Target, a GatB/YqeY domain-containing protein: MTVAERLRSDITAAMKAGERDRVGALRLLLSELQKAAKEGDGDELAVLRRERKRRLDAAEQFTGGGREELAAREAGEAELIASYLPAELSDEELQAIVRDAVAETGASSPKEMGQVMKAAMARTGGRADGKRVSAHVREALAS

Starting design, a 63-residue minibinder: SVKEFFKAAERLYLAGPEGPYLVRSGVAAYQEALEANPNASPEEIEEITRRGTRALERALRAL

This is the structural model for those sequences.
Amino acid sequence: MTVAERLRSDITAAMKAGERDRVGALRLLLSELQKAAKEGDGDELAVLRRERKRRLDAAEQFTGGGREELAAREAGEAELIASYLPAELSDEELQAIVRDAVAETGASSPKEMGQVMKAAMARTGGRADGKRVSAHVREALAS
Amino acid sequence: SVKEFFKAAERLYLAGPEGPYLVRSGVAAYQEALEANPNASPEEIEEITRRGTRALERALRAL
């Protein structure tokens, strides 16, 4: 089932439940996915991750500007988008992926971190952000 | 001023269903401009902020 199909189903359920704000939020997210697909970006997960990041960045800016209500609204939308993304990798899963990336590249020192990062990020399938991955790579290359 | 920037952002955000999208784009551009000028003087930061405010106000008028 595609994310767009899940969104359509969730919109119908929210309408039946009388959840007007949720219907609005889900329709806008569906529209963003459909717009991206029309422009040739058919990778729904990449679109969701990009759109989630935009909300988190806006929330951070609103917090810095003293607009806590808007920051909370943006953070809530980021969380809604996250509910359509695959679960994040556990630390154990990420550690195993990093171990495999080190082995694949043959890296043995921090100077080779770029090679390991490239291999590790590909293996995560987008289920871990780059900061988490880089921390594990740094630890693996330090030992 | 930064206060005026966020006041404009709030007005645009609440103006209609497209408002949040336009605000996110404007905030991203503002943050990018600040990051491109890490050693900006207070006067340069104010100019960047004022340009961002005007962009948000133009977007609001276009709605």

The site is mostly helical. The target's Ala58, Phe62 and Leu70 offer a nonpolar patch, surrounded by polar and charged residues including Arg54, Arg55, Gln61, Glu74 and, on a loop, Arg67. All structures and outcomes here come from computer prediction, with no binding measured. Each variant is compared with the parent sequence, meaning the best design up to that point.

## Variant 1: Glu10Trp

Glu10, on the binder's first helix, forms a salt bridge with target Arg67 and rests against Leu70. Is Glu10Trp expected to increase affinity for the target?

Result: No; a decrease is expected. The variant cannot be placed reliably on the target. Tryptophan is bulky and uncharged, so the loss of the salt bridge is a likely cause.

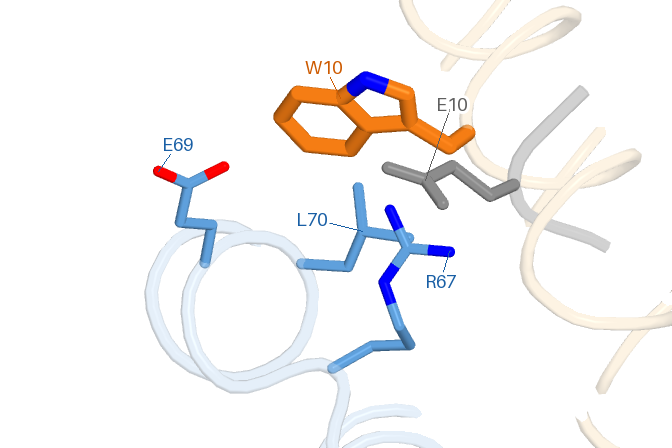
Glu10Trp beside target Arg67, Glu69 and Leu70, with the old side chain gray, the new one orange and target residues blue. The close-ups each come from a single predicted structure, whose polar contacts are dashed; a bond that most other predictions lack is treated as absent in the text.

## Variant 2: Val27His

Val27, on the binder's second helix, lies against target Gln61. How does Val27His alter the way the binder recognises the target?

Result: Predicted recognition worsens, and the binding geometry is uncertain. Histidine's rigid, polar ring may fit poorly where an aliphatic side chain sat.

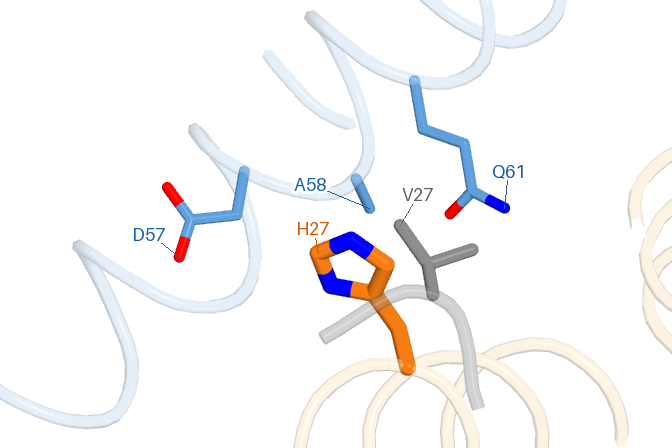
Val27His with target Asp57, Ala58 and Gln61.

## Variant 3: Tyr13Met

The binder's Tyr13, in the first helix, touches target Phe62, Leu70, Arg73 and Glu74, and hydrogen bonds to that glutamate. How does Tyr13Met stack up against the parent sequence on binding?

Result: Behind it in the prediction, with no dependable arrangement of the complex. Methionine is hydrophobic but lacks the ring and hydroxyl, which probably both contribute.

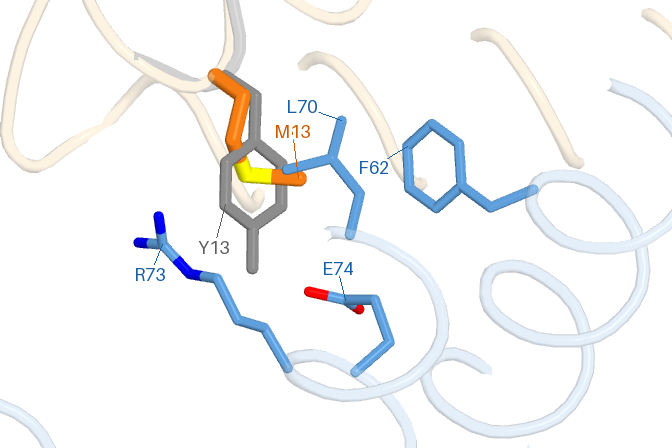
Tyr13Met overlaid on the parent's pose, with target Phe62, Leu70, Arg73 and Glu74.

## Variant 4: Pro17Met

Pro17 sits in a binder loop and only grazes target Leu28. Should Pro17Met be expected to raise affinity?

Result: No; lower affinity is predicted. No trustworthy placement emerges, and proline's faint contact does not explain the decline.

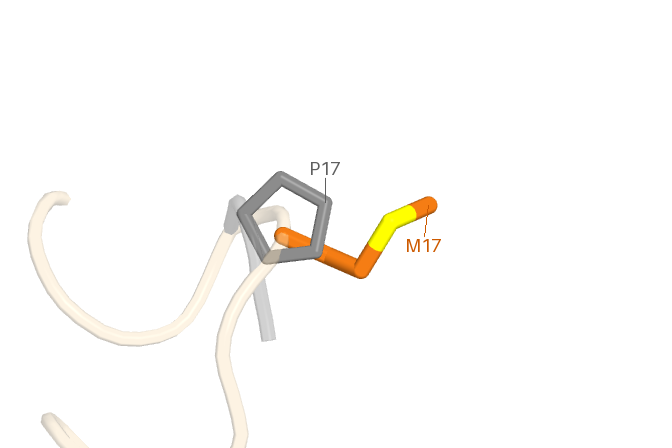
Pro17Met overlaid on the parent's pose, with no target residue near enough to draw.

## Variant 5: Ala9Tyr

Ala9, in the binder's first helix, sits against target Phe62. What does Ala9Tyr do to recognition of the target?

Result: Modelled recognition worsens, leaving the new contacts uncertain. A space that accommodates a methyl group may be too tight for a phenol ring.

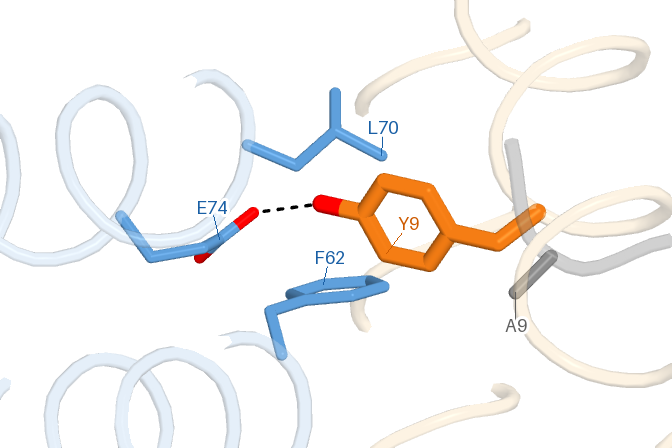
Ala9Tyr with target Phe62, Leu70 and Glu74.

## Variant 6: Arg24Gln

From the binder's second helix, Arg24 forms salt bridges with target Glu74 and Glu77, and leans on target Arg55 despite their like charges. How does Arg24Gln compare with the parent sequence on binding?

Result: It is predicted to fall behind, and its position on the target is unresolved. Shorter and neutral, glutamine cannot form salt bridges, which probably outweighs any relief from repulsion. The starting design remains the parent sequence.

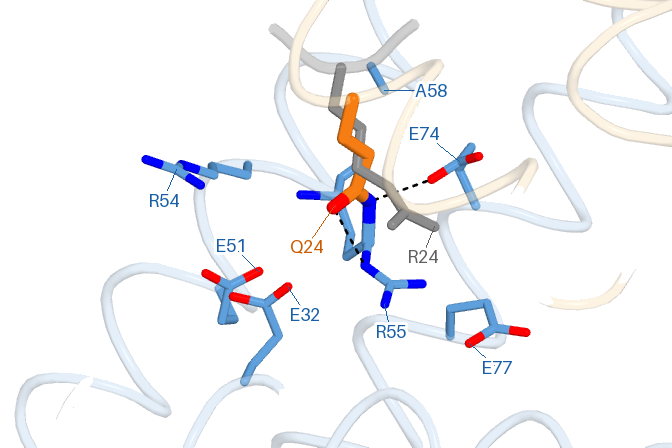
Arg24Gln with nearby target residues, including Arg55, Glu74 and Glu77.

## Variant 7: Pro17Lys

The binder's loop residue Pro17 has only its glancing contact with target Leu28. Is Pro17Lys expected to increase affinity?

Result: Yes, a large increase is expected, and this becomes the parent sequence. The lysine itself makes no persistent target contact. Elsewhere, binder Phe5 gains target Gln61, binder Phe6 trades target Phe62 for Gly64, binder Glu10 shifts its packing from target Leu70 to Arg67, and binder Gln31 leaves target Gln61. The loop may influence how the helices sit, but these contacts do not explain so large a gain.

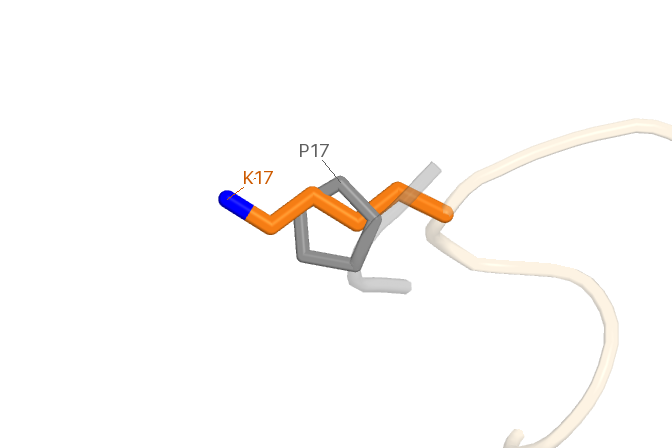
Pro17Lys, with no target residue close enough to show.

## Variant 8: Val27Leu

In the new parent sequence, binder Val27 touches target Asp57 and Gln61. How does Val27Leu alter recognition?

Result: Predicted recognition improves, and the substitution is kept. Leucine nestles against target Ala58, Gln61 and Phe62, with a backbone hydrogen bond to Gln61. Binder Phe6 moves from target Gly64 to Phe62 and Arg67, binder Glu10 regains target Leu70, and binder Phe5 loses target Gln61. Leucine probably reaches the nonpolar patch better than valine, without histidine's polarity.

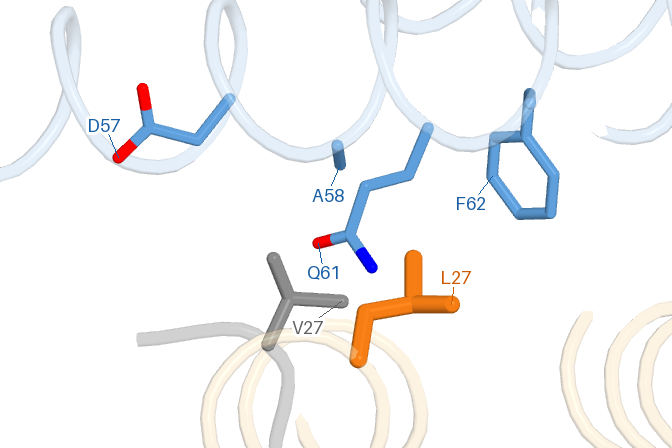
Val27Leu with target Asp57, Ala58, Gln61 and Phe62.

## Variant 9: Arg24Trp

Binder Arg24 now pairs with target Glu74 and still lies against Arg55. Where does Arg24Trp stand against the parent sequence on binding?

Result: Far behind it, as computed, with no credible bound arrangement. Both glutamine and tryptophan remove the positive charge, suggesting that neither polarity nor bulk replaces the salt bridge.

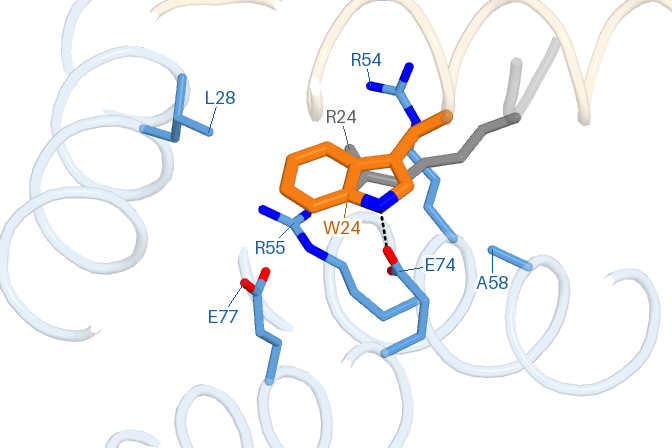
Arg24Trp with nearby target residues, including Arg54, Arg55, Glu74 and Glu77.

## Variant 10: Glu10Asp

Binder Glu10 contacts target Arg67 and Leu70, forming a salt bridge with the arginine. Is Glu10Asp expected to strengthen binding?

Result: No; a large decrease is expected. Aspartate keeps the salt bridge but, one methylene shorter, loses Leu70. An added salt bridge from binder Arg24 to target Glu77 does not compensate. Taken with Glu10Trp, this suggests that the position needs both charge and reach.

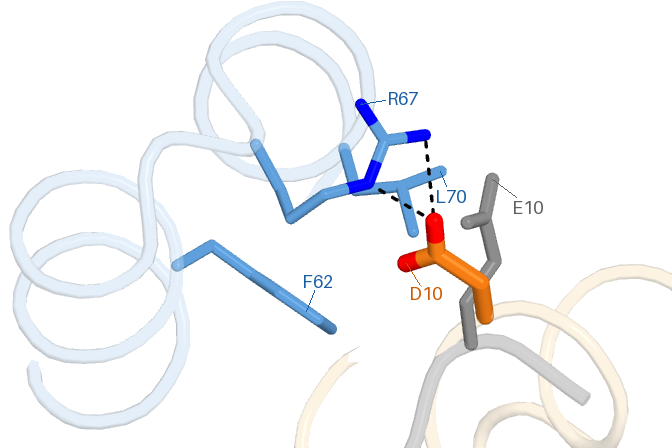
Glu10Asp with target Phe62, Arg67 and Leu70.

## Variant 11: Leu14His

Leu14, on the binder's first helix, just brushes target Arg73. How does Leu14His affect recognition?

Result: Predicted recognition is essentially unchanged, and leucine stays. Histidine only skims target Leu70 and Arg73, so the position is probably too peripheral for this substitution to matter.

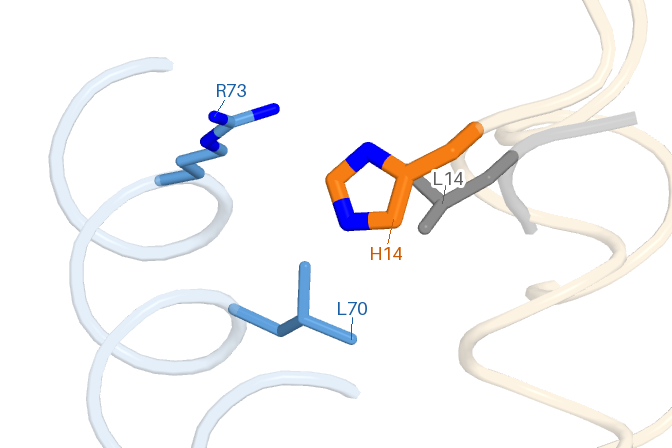
Leu14His with target Leu70 and Arg73.

## Variant 12: Ser41Arg

Ser41 lies in a binder loop with no lasting target contact. How does Ser41Arg stack up against the parent sequence?

Result: Roughly level in predicted binding, so it is not adopted. Arginine likewise finds no steady partner, which probably explains the indifference. Binder Arg24 picks up a salt bridge to target Glu77 without evident benefit.

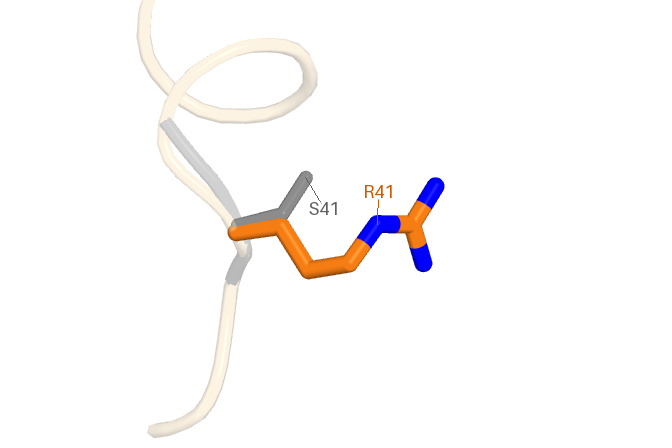
Ser41Arg, with the parent binder overlaid on the variant's pose and no target residue near enough to draw.

## Variant 13: Lys7Gln

Lys7, in the binder's first helix, makes marginal contact with target Arg67. Is Lys7Gln expected to increase affinity?

Result: No; little or no change is expected, and lysine stays. Glutamine touches Arg67 just as lightly, suggesting that any repulsion between the two positive side chains is minor.

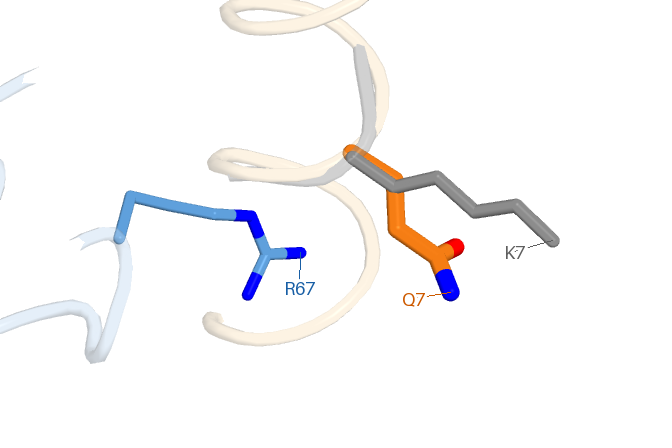
Lys7Gln with target Arg67.

## Variant 14: Tyr13Leu

Binder Tyr13 still lies among target Phe62, Leu70, Arg73 and Glu74, hydrogen bonding to the last. How does Tyr13Leu change recognition?

Result: Modelled recognition worsens sharply, and the binder has no reliable placement. As with methionine, hydrophobicity alone seems insufficient, although neither variant separates the value of the ring from that of its hydroxyl.

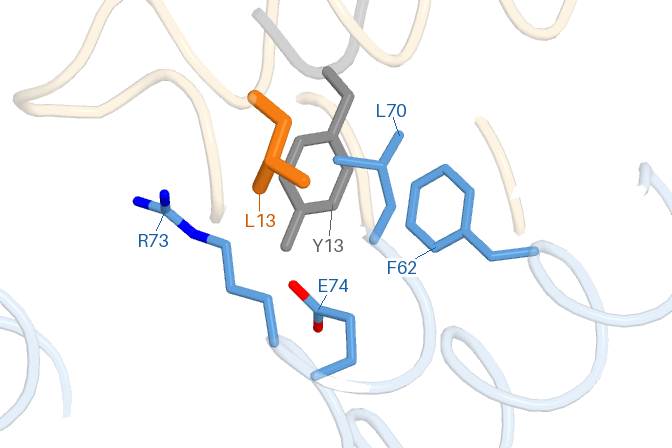
Tyr13Leu with target Phe62, Leu70, Arg73 and Glu74.

## Variant 15: Tyr21Asp

Tyr21, on the binder's second helix, rests on target Glu32 and hydrogen bonds to it. How does Tyr21Asp compare with the parent sequence on binding?

Result: It is predicted to come out ahead, and is carried forward. Aspartate gives up Glu32 for a salt bridge and a backbone hydrogen bond with target Arg54, which binder Arg24 now also touches. The new charge pair probably outweighs repulsion from nearby target Glu51.

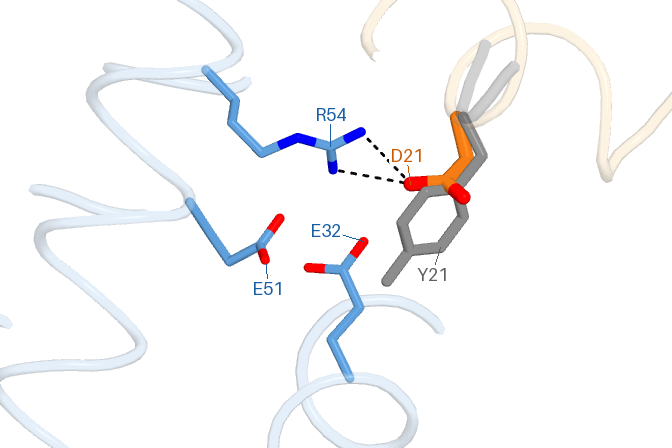
Tyr21Asp with target Glu32, Glu51 and Arg54.

## Variant 16: Lys17Pro

The binder's loop residue Lys17 has no consistent target contact. Is Lys17Pro, which restores the starting residue, expected to increase affinity?

Result: No; about the same affinity is expected, and lysine is retained. Proline makes no steady contact either. Lysine's earlier advantage therefore seems to depend on context, perhaps fading once binder Leu27 and Asp21 help hold the interface.

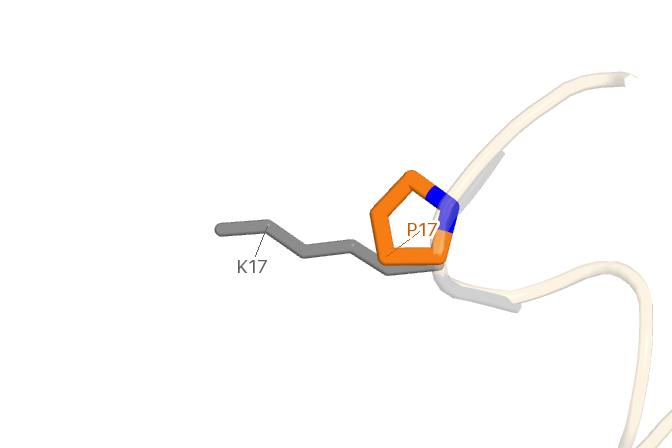
Lys17Pro, with no target residue within drawing range.

## What this target wants

The best design is Pro17Lys + Tyr21Asp + Val27Leu. It is predicted to bind far better than the start, and its interface is modelled with confidence.

Final sequence: SVKEFFKAAERLYLAGKEGPDLVRSGLAAYQEALEANPNASPEEIEEITRRGTRALERALRAL

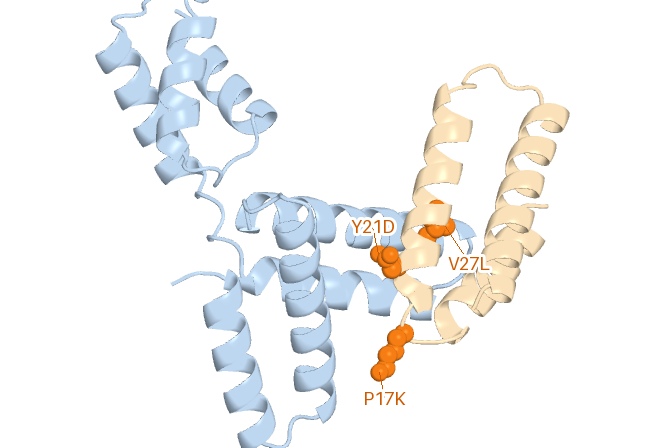
The whole final complex, with the target pale blue, the binder pale orange and the side chains of Pro17Lys + Tyr21Asp + Val27Leu as orange spheres.

The predictions favor a binder whose first two helices surround target Phe62 with nonpolar surface, supplied by Phe6, Tyr13, Val23 and Leu27. At binder position 27, leucine is preferred to valine, and valine to histidine. Position 13 favors tyrosine, which combines aromatic packing with a hydrogen bond to target Glu74. Binder Phe6 and Val23 are never varied, so their roles rest on contacts alone.

Around this core, the predictions favor complementary charges: binder Glu10 with target Arg67, binder Asp21 with target Arg54, and binder Arg24 with target Glu74. Binder Ser25, also untested, adds a hydrogen bond to target Arg54.

On the binder, they argue against shortening Glu10, replacing Glu10 or Arg24 with the neutral residues tried, exchanging Tyr13 for a nonaromatic side chain, or putting a large ring at position 9. Positions 7, 14 and 41 tolerate the substitutions tried but gain nothing. Loop position 17 can matter without steady target contact: lysine is favored and methionine disfavored in the starting design, while proline does about as well as lysine in the final one.